# Side-chain swaps in an antibody Fv against a Staphylococcus haemolyticus replication associated protein

Target sequence: MKSVKEISEELEVSKQTVFNNIKRLNIETVKQDNTSFIKNDVDVEKIIQRVIRNKKKYGFESANVSSEKVKTDNKKKRI

Starting Fv: VH: QVQLQQSGAEVKKPGSSVKVSCKASGGTFSNNAMSWVRQAPGQGLEWMGGIDHLLGTANYAQKFQGRVTITADESTSTAYMELSSLRSEDTAVYYCAQHGVTEPGLSYWGKGTLVTVSS VL: SYVLTQPPSASGTPGQRVAISCSGSNSNSKRLFKHWYQQLPGAAPKLLIYSYSYRASGVPDRFSGSNSGTSASLAISRLQSEDEADYYCAASNLLKGTTVFGGGTKVTVL

Computed backbone of the complex, before any changes:
């Protein structure tokens, strides 16, 4: 079982980036103590795979960069 | 389902190169990644490298850095593995294998291509 | 230079349970996912277990996988003659885009 926070830190992306990919994969999260986590190891693997591929495709910056700047920098590569 | 058709067996001399092809059908080539795995006679599986067809990026096992080149042609749904400076110990069956999305891992395998390196 | 270690062989009689270990050479990456492959004599490998414990489509439920940190285990319950094959664990690093195979375990059904 792995939290959204752990995934975002390991992949150096924002938590919102991880949530967006979870939503696209239709994966269910479980919320405990204001922390969202993924129960199944297969779902963790799918989320990580998708985030890494999108990060490489669109050139996402680390979690230390604002989401607005990341969106602006990758705008013309969305197609 | 995905089917992977590999090029035929080859006999090569030491010092030459070989290029093995792997054509995918029955799936989406550009959204997947493909690995190359070899197996010398009586030996285990050895991952050589892979390519992400969407990103066009290839990654190689350290043992093969500098001798292997993995490429893909999206228009023909075909991946290629080229191994240079061949030696007798490169005699092996070379497999292509496509990564799955629903079932992570090497979900689809070609039947293999025998490459024999002899003088 | 990450290495996966498996026993070179394992054996059992029909109906028994056989387990195969797969140990990593270090514990430094939480980004490794372990999979298992079966290779029948003369055949290409096929995916057996993915993401530590999930059976690939068509794999009988007598095959099971588990994870214990840096180690993984494949178990074959109710061993049958057709289970005589080579079994490989593999670890995939999704961040690096690399995969490593273990040395393989030959399972013999006595």
């Amino acid at each position: 079982m792995k939290s959204v926070k752990e995934i975002s830190e390991e992949l150096e992306v924002s938590k919102q980036t991880v949530f967006n990919n979870i939503k696209r994969l239709n994966i269910e999260t479980v919320k405990q103590d204001n922390t969202s986590f993924i129960k199944n190891d297969v779902d963790v693997e799918k989320i990580i795979q998708r985030v890494i591929r999108n990060k490489k495709k669109y050139g996402f910056e680390s979690a230390n960069v604002s989401s607005e700047k990341v969106k602006t920098d990758n705008k013309k590569k969305r197609i | 389902q995905v089917q992977l058709q590999q090029s035929g067996a080859e006999v090569k001399k030491p010092g030459s190169s070989v290029k093995v092809s792997c054509k995918a059908s029955g799936g989406t080539f550009s959204n997947n990644a493909m690995s190359w795995v070899r197996q010398a006679p009586g030996q285990g599986l050895e991952w050589m490298g892979g390519i992400d067809h969407l990103l066009g990026t290839a990654n190689y096992a350290q043992k093969f850095q500098g001798r292997v080149t993995i490429t893909a042609d999206e228009s023909t749904s075909t991946a290629y593995m080229e191994l240079s400076s061949l030696r007798s110990e490169d005699t092996a069956v070379y497999y292509c294998a496509q990564h799955g999305v629903t079932e992570p891992g090497l979900s689809y395998w070609g039947k293999g291509t025998l490459v024999t390196v002899s003088s | 230079s990450y290495v996966l270690t498996q026993p070179p062989s394992a054996s059992g009689t029909p109906g028994q349970r056989v387990a195969i270990s797969c140990s990593g050479s270090n514990s430094n990456s939480k980004r490794l996912f372990k999979h298992w492959y079966q290779q029948l004599p003369g055949a290409a490998p096929k995916l057996l277990i993915y993401s530590y414990s999930y059976r690939a489509s068509g794999v009988p439920d007598r095959f099971s996988g588990s994870n214990s940190g840096t180690s993984a285990s494949l178990a074959i319950s109710r061993l049958q003659s057709e289970d005589e094959a080579d079994y490989y664990c593999a670890a995939s690093n999704l961040l690096k885009g690399t995969t490593v195979f273990g040395g393989g375990t030959k399972v013999t059904v006595l």

The site is mostly helical. Target residues 40 to 58 run from acidic and hydrophobic side chains (D41, V42, E45, I48) to a basic cluster (R53, K56, K57), with the N-terminal segment around E10 alongside.

HC and LC mark the binder's heavy and light chains, each numbered sequentially. All structures and outcomes here are computed predictions, not assay measurements. Each trial starts from the baseline, the best design so far, and its swaps are dropped unless stated otherwise.

## Trial 1: LC S to V at position 51

LC S51 touches target V42 and hydrogen bonds to E45. What does valine do there?

Predicted binding is weaker. The variant cannot be placed reliably, so the missing hydroxyl is only a possible cause.

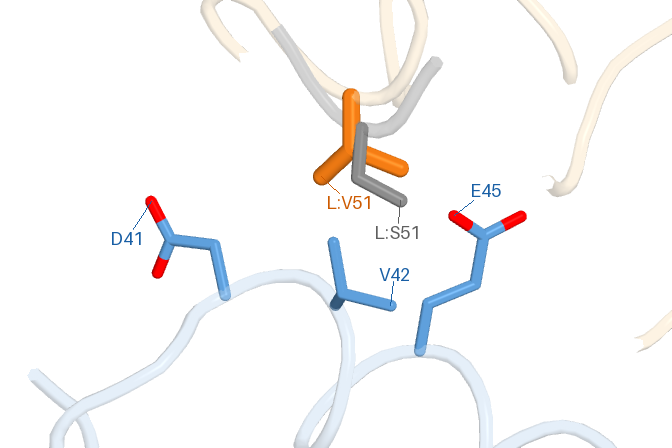
LC S (gray) to V (orange) at position 51, with target D41, V42 and E45 (blue). Throughout, dashed lines are the polar contacts of just the one model drawn; some don't hold up in repeat predictions, and the text doesn't count them.

## Trial 2: HC D to E at position 52, G to S at position 100

HC D52 forms a salt bridge with target R53, while HC G100 has no steady contact. What if both grow?

The pair comes out behind in the prediction, with no dependable structure. Keeping the negative charge is not enough here, though either swap could be responsible.

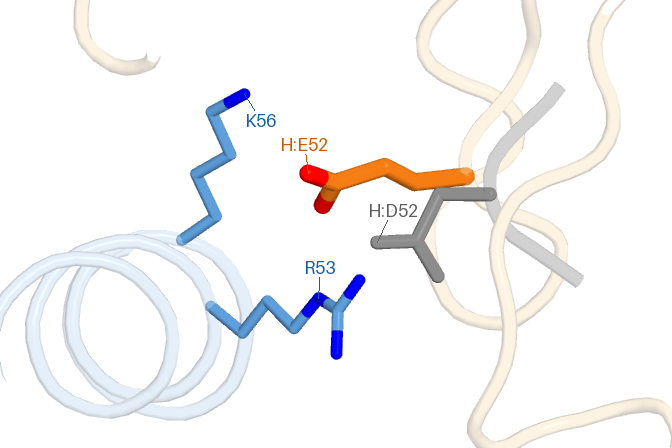
HC D to E at position 52, with target R53 and K56.

## Trial 3: HC P to S at position 104

HC P104 rests against target V42, E45 and K46. How does serine compare?

The modelled interaction gets weaker. The new contacts are uncertain, but proline may supply both packing surface and loop rigidity.

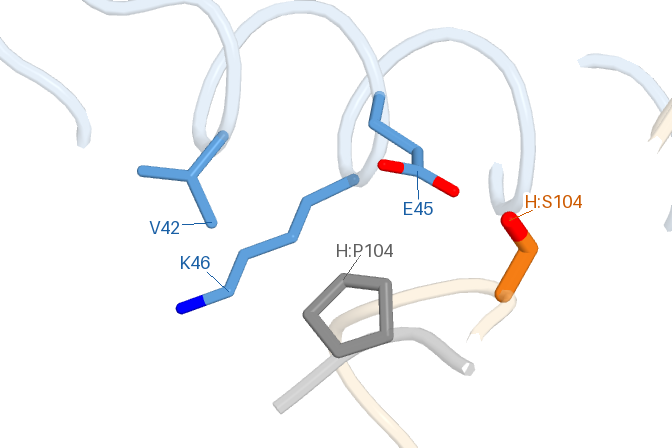
HC P to S at position 104, overlaid on the earlier pose, with target V42, E45 and K46.

## Trial 4: HC L to I at position 55, LC Y to R at position 54

HC L55 lies against target K56 and K57, and LC Y54 against target V42. What follows from isoleucine and arginine?

The variant is predicted to bind more weakly. Its placement is unreliable, and the two effects cannot be separated.

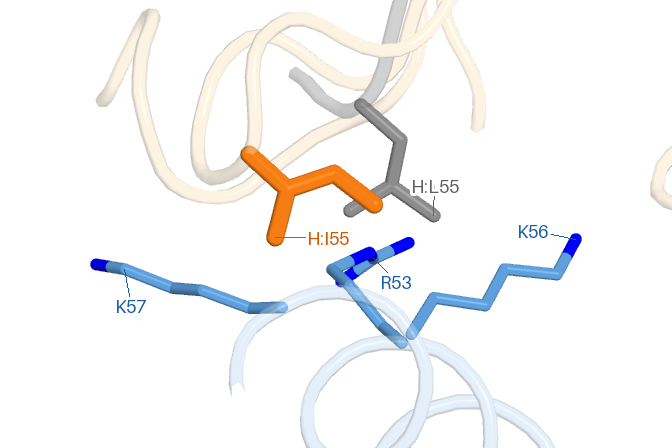
HC L to I at position 55, with target R53, K56 and K57.

## Trial 5: HC L to S at position 54, T to R at position 102

HC L54 leans on target R53, and HC T102 makes a backbone hydrogen bond to target K46. How do serine and arginine fare?

Predicted binding is about the same. Serine trades packing for a hydrogen bond to target R53, perhaps an even exchange. Arginine keeps the backbone bond, which needs no particular side chain.

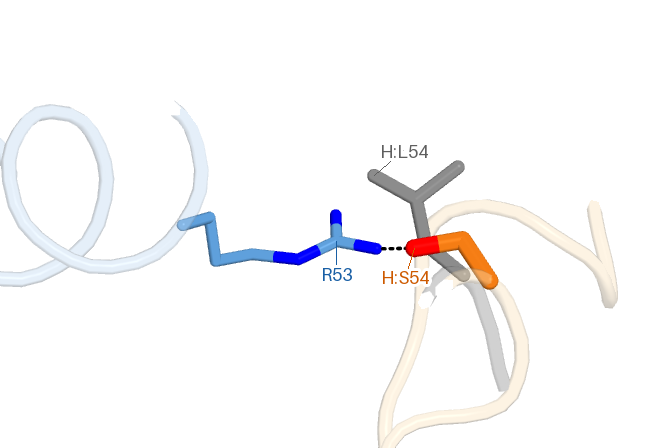
HC L to S at position 54, with target R53 and the old binder overlaid on the new pose.

## Trial 6: HC L to N at position 55

What if polar asparagine replaces HC L55 against target K56 and K57?

It is inferior by the score and yields no trustworthy structure. Leucine may better fit the hydrocarbon stems of these lysines.

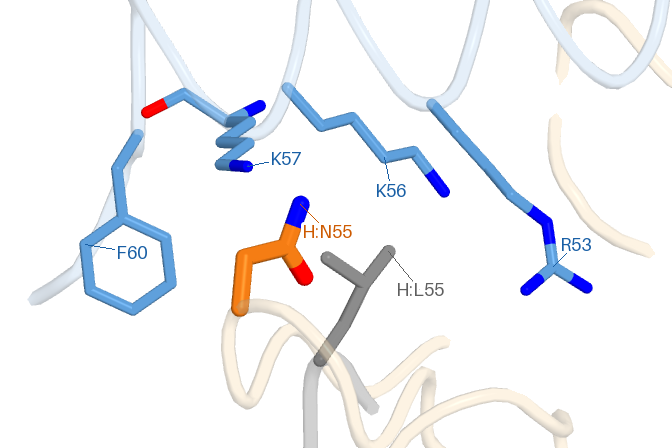
HC L to N at position 55, with target R53, K56, K57 and F60.

## Trial 7: HC L to W at position 54, LC L to V at position 95

HC L54 touches target R53, and LC L95 touches target I52. What if the first grows and the second shrinks?

Predicted binding is far stronger, and both swaps enter the baseline. Tryptophan spans target R53, K57 and Y58, with a backbone hydrogen bond to K57. Valine retains target I52 and adds a backbone bond to K56. A broad ring plausibly suits long basic side chains, but neither swap is tested alone.

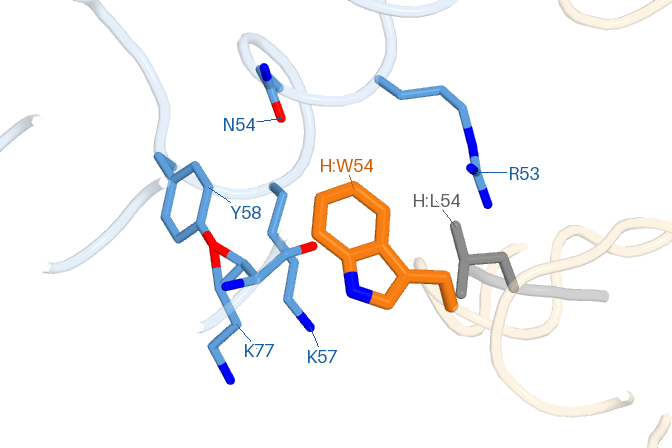
HC L to W at position 54, with target R53, N54, K57 and Y58.

## Trial 8: HC L to F at position 55

Next door, HC L55 contacts target K56 and K57. What does an aromatic ring do here?

The modelled interaction gets much weaker. Phenylalanine reaches both lysines, but LC V95 loses its backbone bond to target K56, suggesting that the bulk disturbs the neighboring fit.

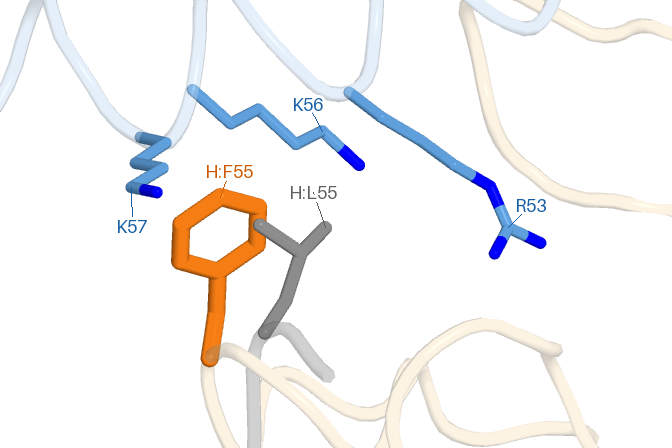
HC L to F at position 55, with target R53, K56 and K57.

## Trial 9: LC Y to A at position 54, G to R at position 97

LC Y54 covers target V42 and hydrogen bonds to the D41 backbone, while LC G97 grazes target K56. How do alanine and arginine compare?

They come out behind in the prediction. Alanine scarcely reaches target V42, and arginine meets target K56 but brings positive charge near R53. Lost packing and repulsion may both contribute.

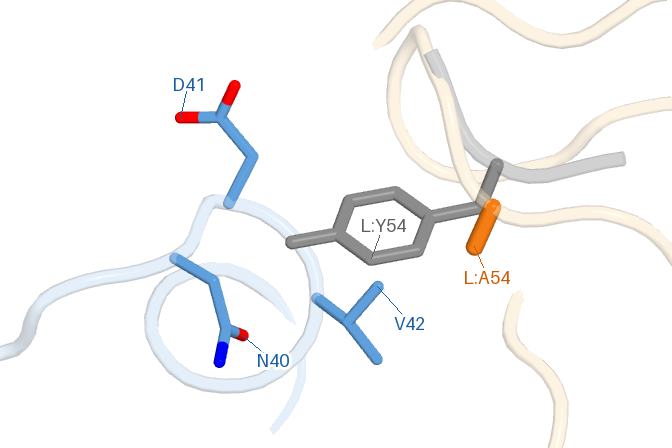
LC Y to A at position 54, with target N40, D41 and V42.

## Trial 10: LC R to V at position 31

LC R31 lies against target E10 and hydrogen bonds to its backbone. What happens with valine?

The design is predicted to bind more tightly and becomes the baseline. Valine only brushes target E10, L11 and I48, while LC Y54 gains packing against target D41. A compact nonpolar residue may suit this partly hydrophobic spot, although such light contacts explain little.

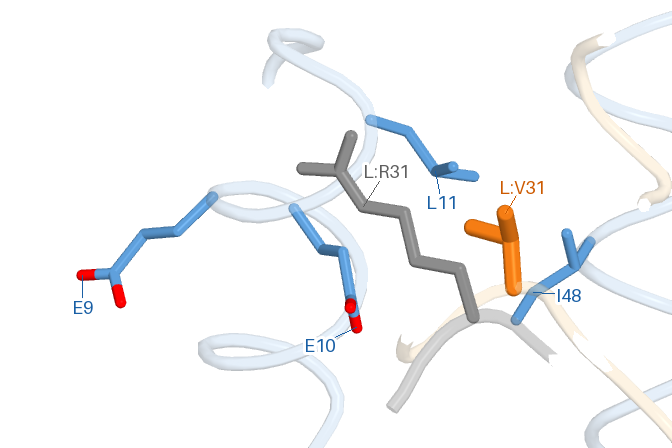
LC R to V at position 31, with target E10, L11 and I48.

## Trial 11: LC S to V at position 51

LC S51 still touches target V42 and bonds to E45. How does valine fare on this baseline?

The prediction is essentially unchanged. Valine contacts target D41, V42 and E45 without the hydrogen bond, and HC W54, T102 and P104 each lose a contact. Set beside trial 1, this suggests that a swap's cost depends on its background.

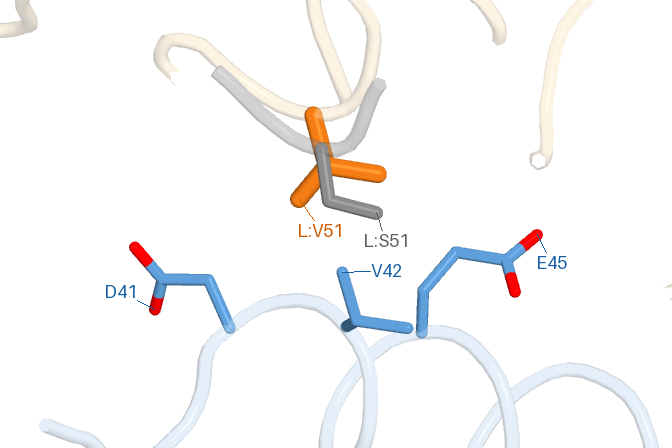
LC S to V at position 51, with target D41, V42 and E45.

## Trial 12: LC F to Y at position 33, L to F at position 94

LC F33 covers target V44, E45 and I48, and LC L94 covers target E45, I48 and Q49. What if both are enlarged?

Predicted binding is much weaker. Tyrosine loses target V44, and phenylalanine loses target I48 while gaining a backbone bond to K56. LC Y54 also lets go of target D41. This patch may have little room for either addition.

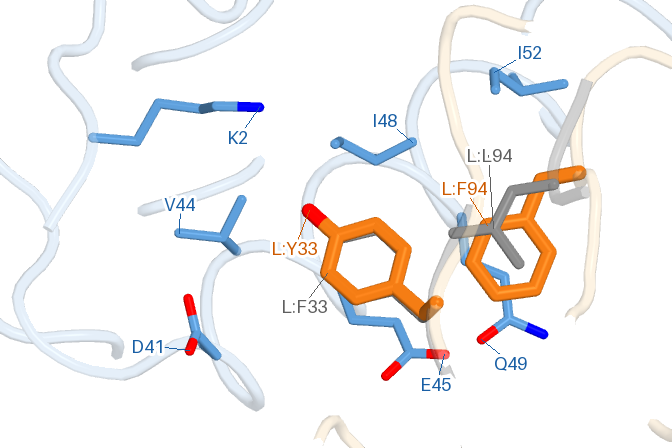
LC F to Y at position 33 and L to F at position 94, with target V44, E45, I48 and Q49.

## Trial 13: LC V to L at position 31, H to K at position 35

LC V31 skims target E10, L11 and I48, and LC H35 hydrogen bonds to target E45. What do leucine and lysine bring?

The pair comes out level in the prediction. Leucine settles against target L11 and I48, and lysine forms a salt bridge with E45. Packing lost at HC W54, LC K30 and LC Y54 may offset these gains.

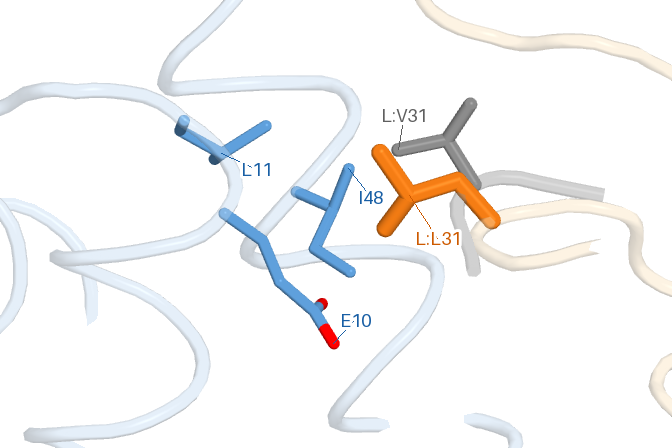
LC V to L at position 31, with target E10, L11 and I48.

## Trial 14: HC W to T at position 54, A to T at position 58

HC W54 spans target R53, N54, K57 and Y58, whereas HC A58 has no lasting contact. What if both become threonine?

The result is far inferior by the score. HC T54 holds only target R53, HC T58 finds no steady partner, and HC L55 loses target K57. Removing the ring is the likelier cause.

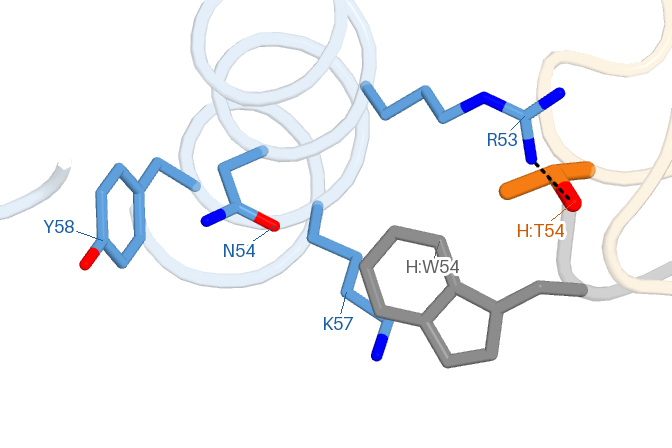
HC W to T at position 54, with target R53, N54, K57 and Y58.

## Trial 15: HC T to S at position 102, LC K to I at position 30

HC T102 has its backbone bond to target K46, and LC K30 touches target E10. How do serine and isoleucine perform?

The modelled interaction gets stronger, and both join the baseline. Serine keeps the bond, and isoleucine nestles among target K2, E6, I7 and E10, though HC W54 loses target N54. The wider packing may explain the gain, but the swaps are not separated.

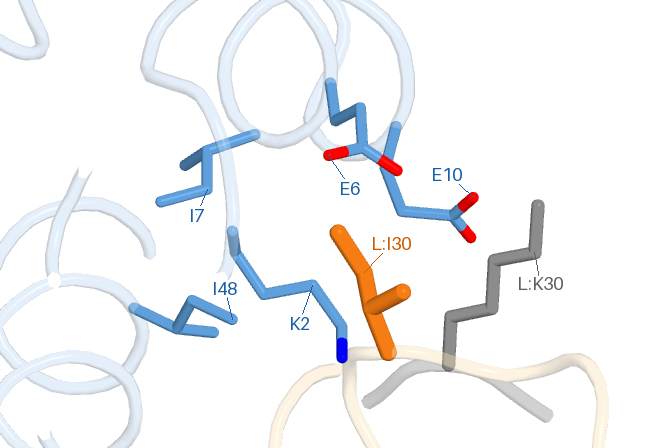
LC K to I at position 30, with target K2, E6, I7 and E10.

## Trial 16: HC W to N at position 54, S to Q at position 102

HC W54 covers target R53, K57 and Y58, and HC S102 bonds to target K46. What do two amide side chains change?

The variant is predicted to bind more weakly. Glutamine preserves the backbone bond, but asparagine hardly reaches target R53 and K57, and LC V95 loses its bond to target K56. This again points toward the missing ring.

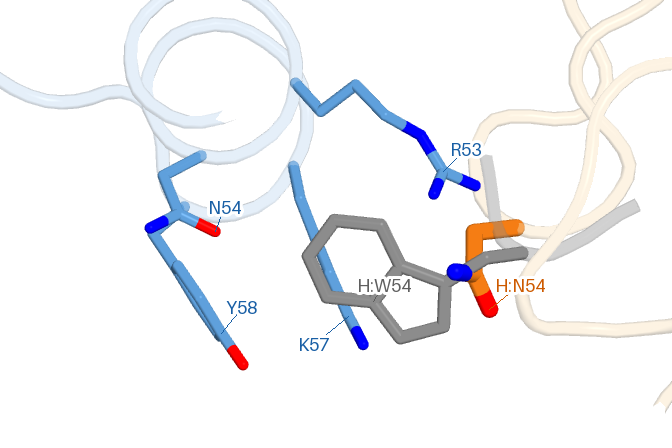
HC W to N at position 54, with target R53, N54, K57 and Y58.

## Trial 17: HC N to W at position 32, LC F to N at position 33

HC N32 grazes target R53, and LC F33 sits on target V44, E45 and I48. What if one gains a ring and the other gives one up?

The design falls far behind in the prediction. Tryptophan makes no steady contact, and asparagine engages only target E45. LC S29 gains a bond to target E10, but HC backbone bonds to target R53 and K46 disappear. Lost hydrophobic cover or misplaced bulk could be responsible.

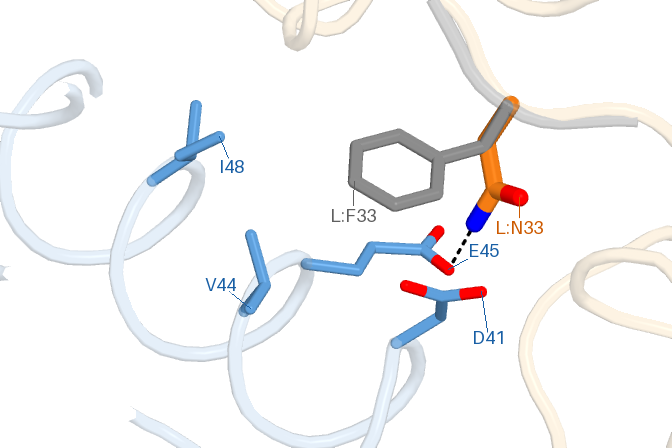
LC F to N at position 33, with target V44, E45 and I48.

## Trial 18: HC S to T at position 102, LC S to Q at position 51

HC S102 bonds to target K46, and LC S51 contacts target V42 and E45. What if both serines grow?

Predicted binding is far weaker. Glutamine bonds to target E45 and the D41 and V42 backbones, yet threonine loses target K46, and HC W54, HC P104 and LC F33 each lose a contact. Earlier baselines tolerate this threonine, so crowding by glutamine seems likelier.

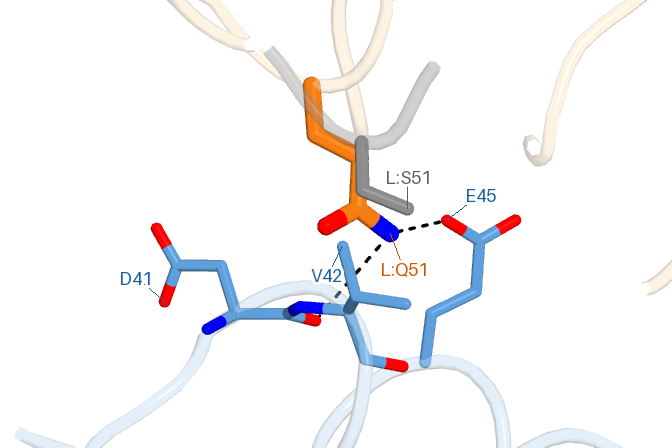
LC S to Q at position 51, with target D41, V42 and E45.

## What this target wants from a binder

The best design combines the swaps of trials 7, 10 and 15. It has a confidently modelled interface and is predicted to bind far more tightly than the start.

Final Fv: VH: QVQLQQSGAEVKKPGSSVKVSCKASGGTFSNNAMSWVRQAPGQGLEWMGGIDHWLGTANYAQKFQGRVTITADESTSTAYMELSSLRSEDTAVYYCAQHGVSEPGLSYWGKGTLVTVSS VL: SYVLTQPPSASGTPGQRVAISCSGSNSNSIVLFKHWYQQLPGAAPKLLIYSYSYRASGVPDRFSGSNSGTSASLAISRLQSEDEADYYCAASNLVKGTTVFGGGTKVTVL

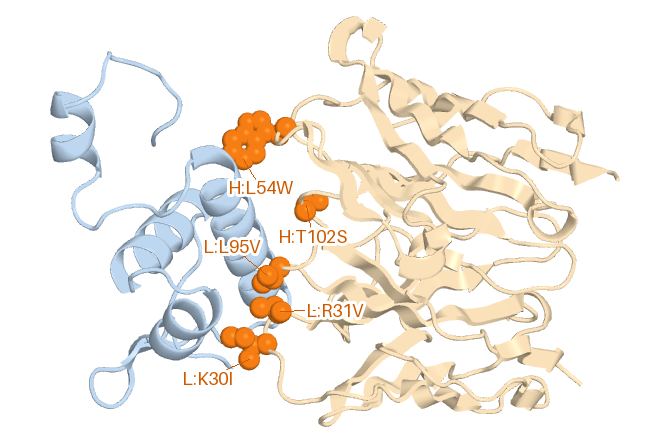
The final complex, with the target pale blue, the binder pale orange and the changed side chains as orange spheres.

At the target's basic cluster, the predictions favor a broad aromatic at HC 54, leucine at HC 55 and aspartate at HC 52. Along target V42 to I52, they favor closely fitted nonpolar residues (LC F33, L94 and V95, and HC P104), with LC Y54 over target V42 and LC H35 and a small LC S51 bonding to target E45. Near target E10, they favor aliphatic residues at LC 30 and 31. HC 102 bonds through the backbone and appears more tolerant.

The predictions argue against small polar residues in place of HC W54, reshaping HC L55, extra bulk at the central patch and, tentatively, positive charge near target R53. A new hydrogen bond or salt bridge need not help when contacts elsewhere are lost.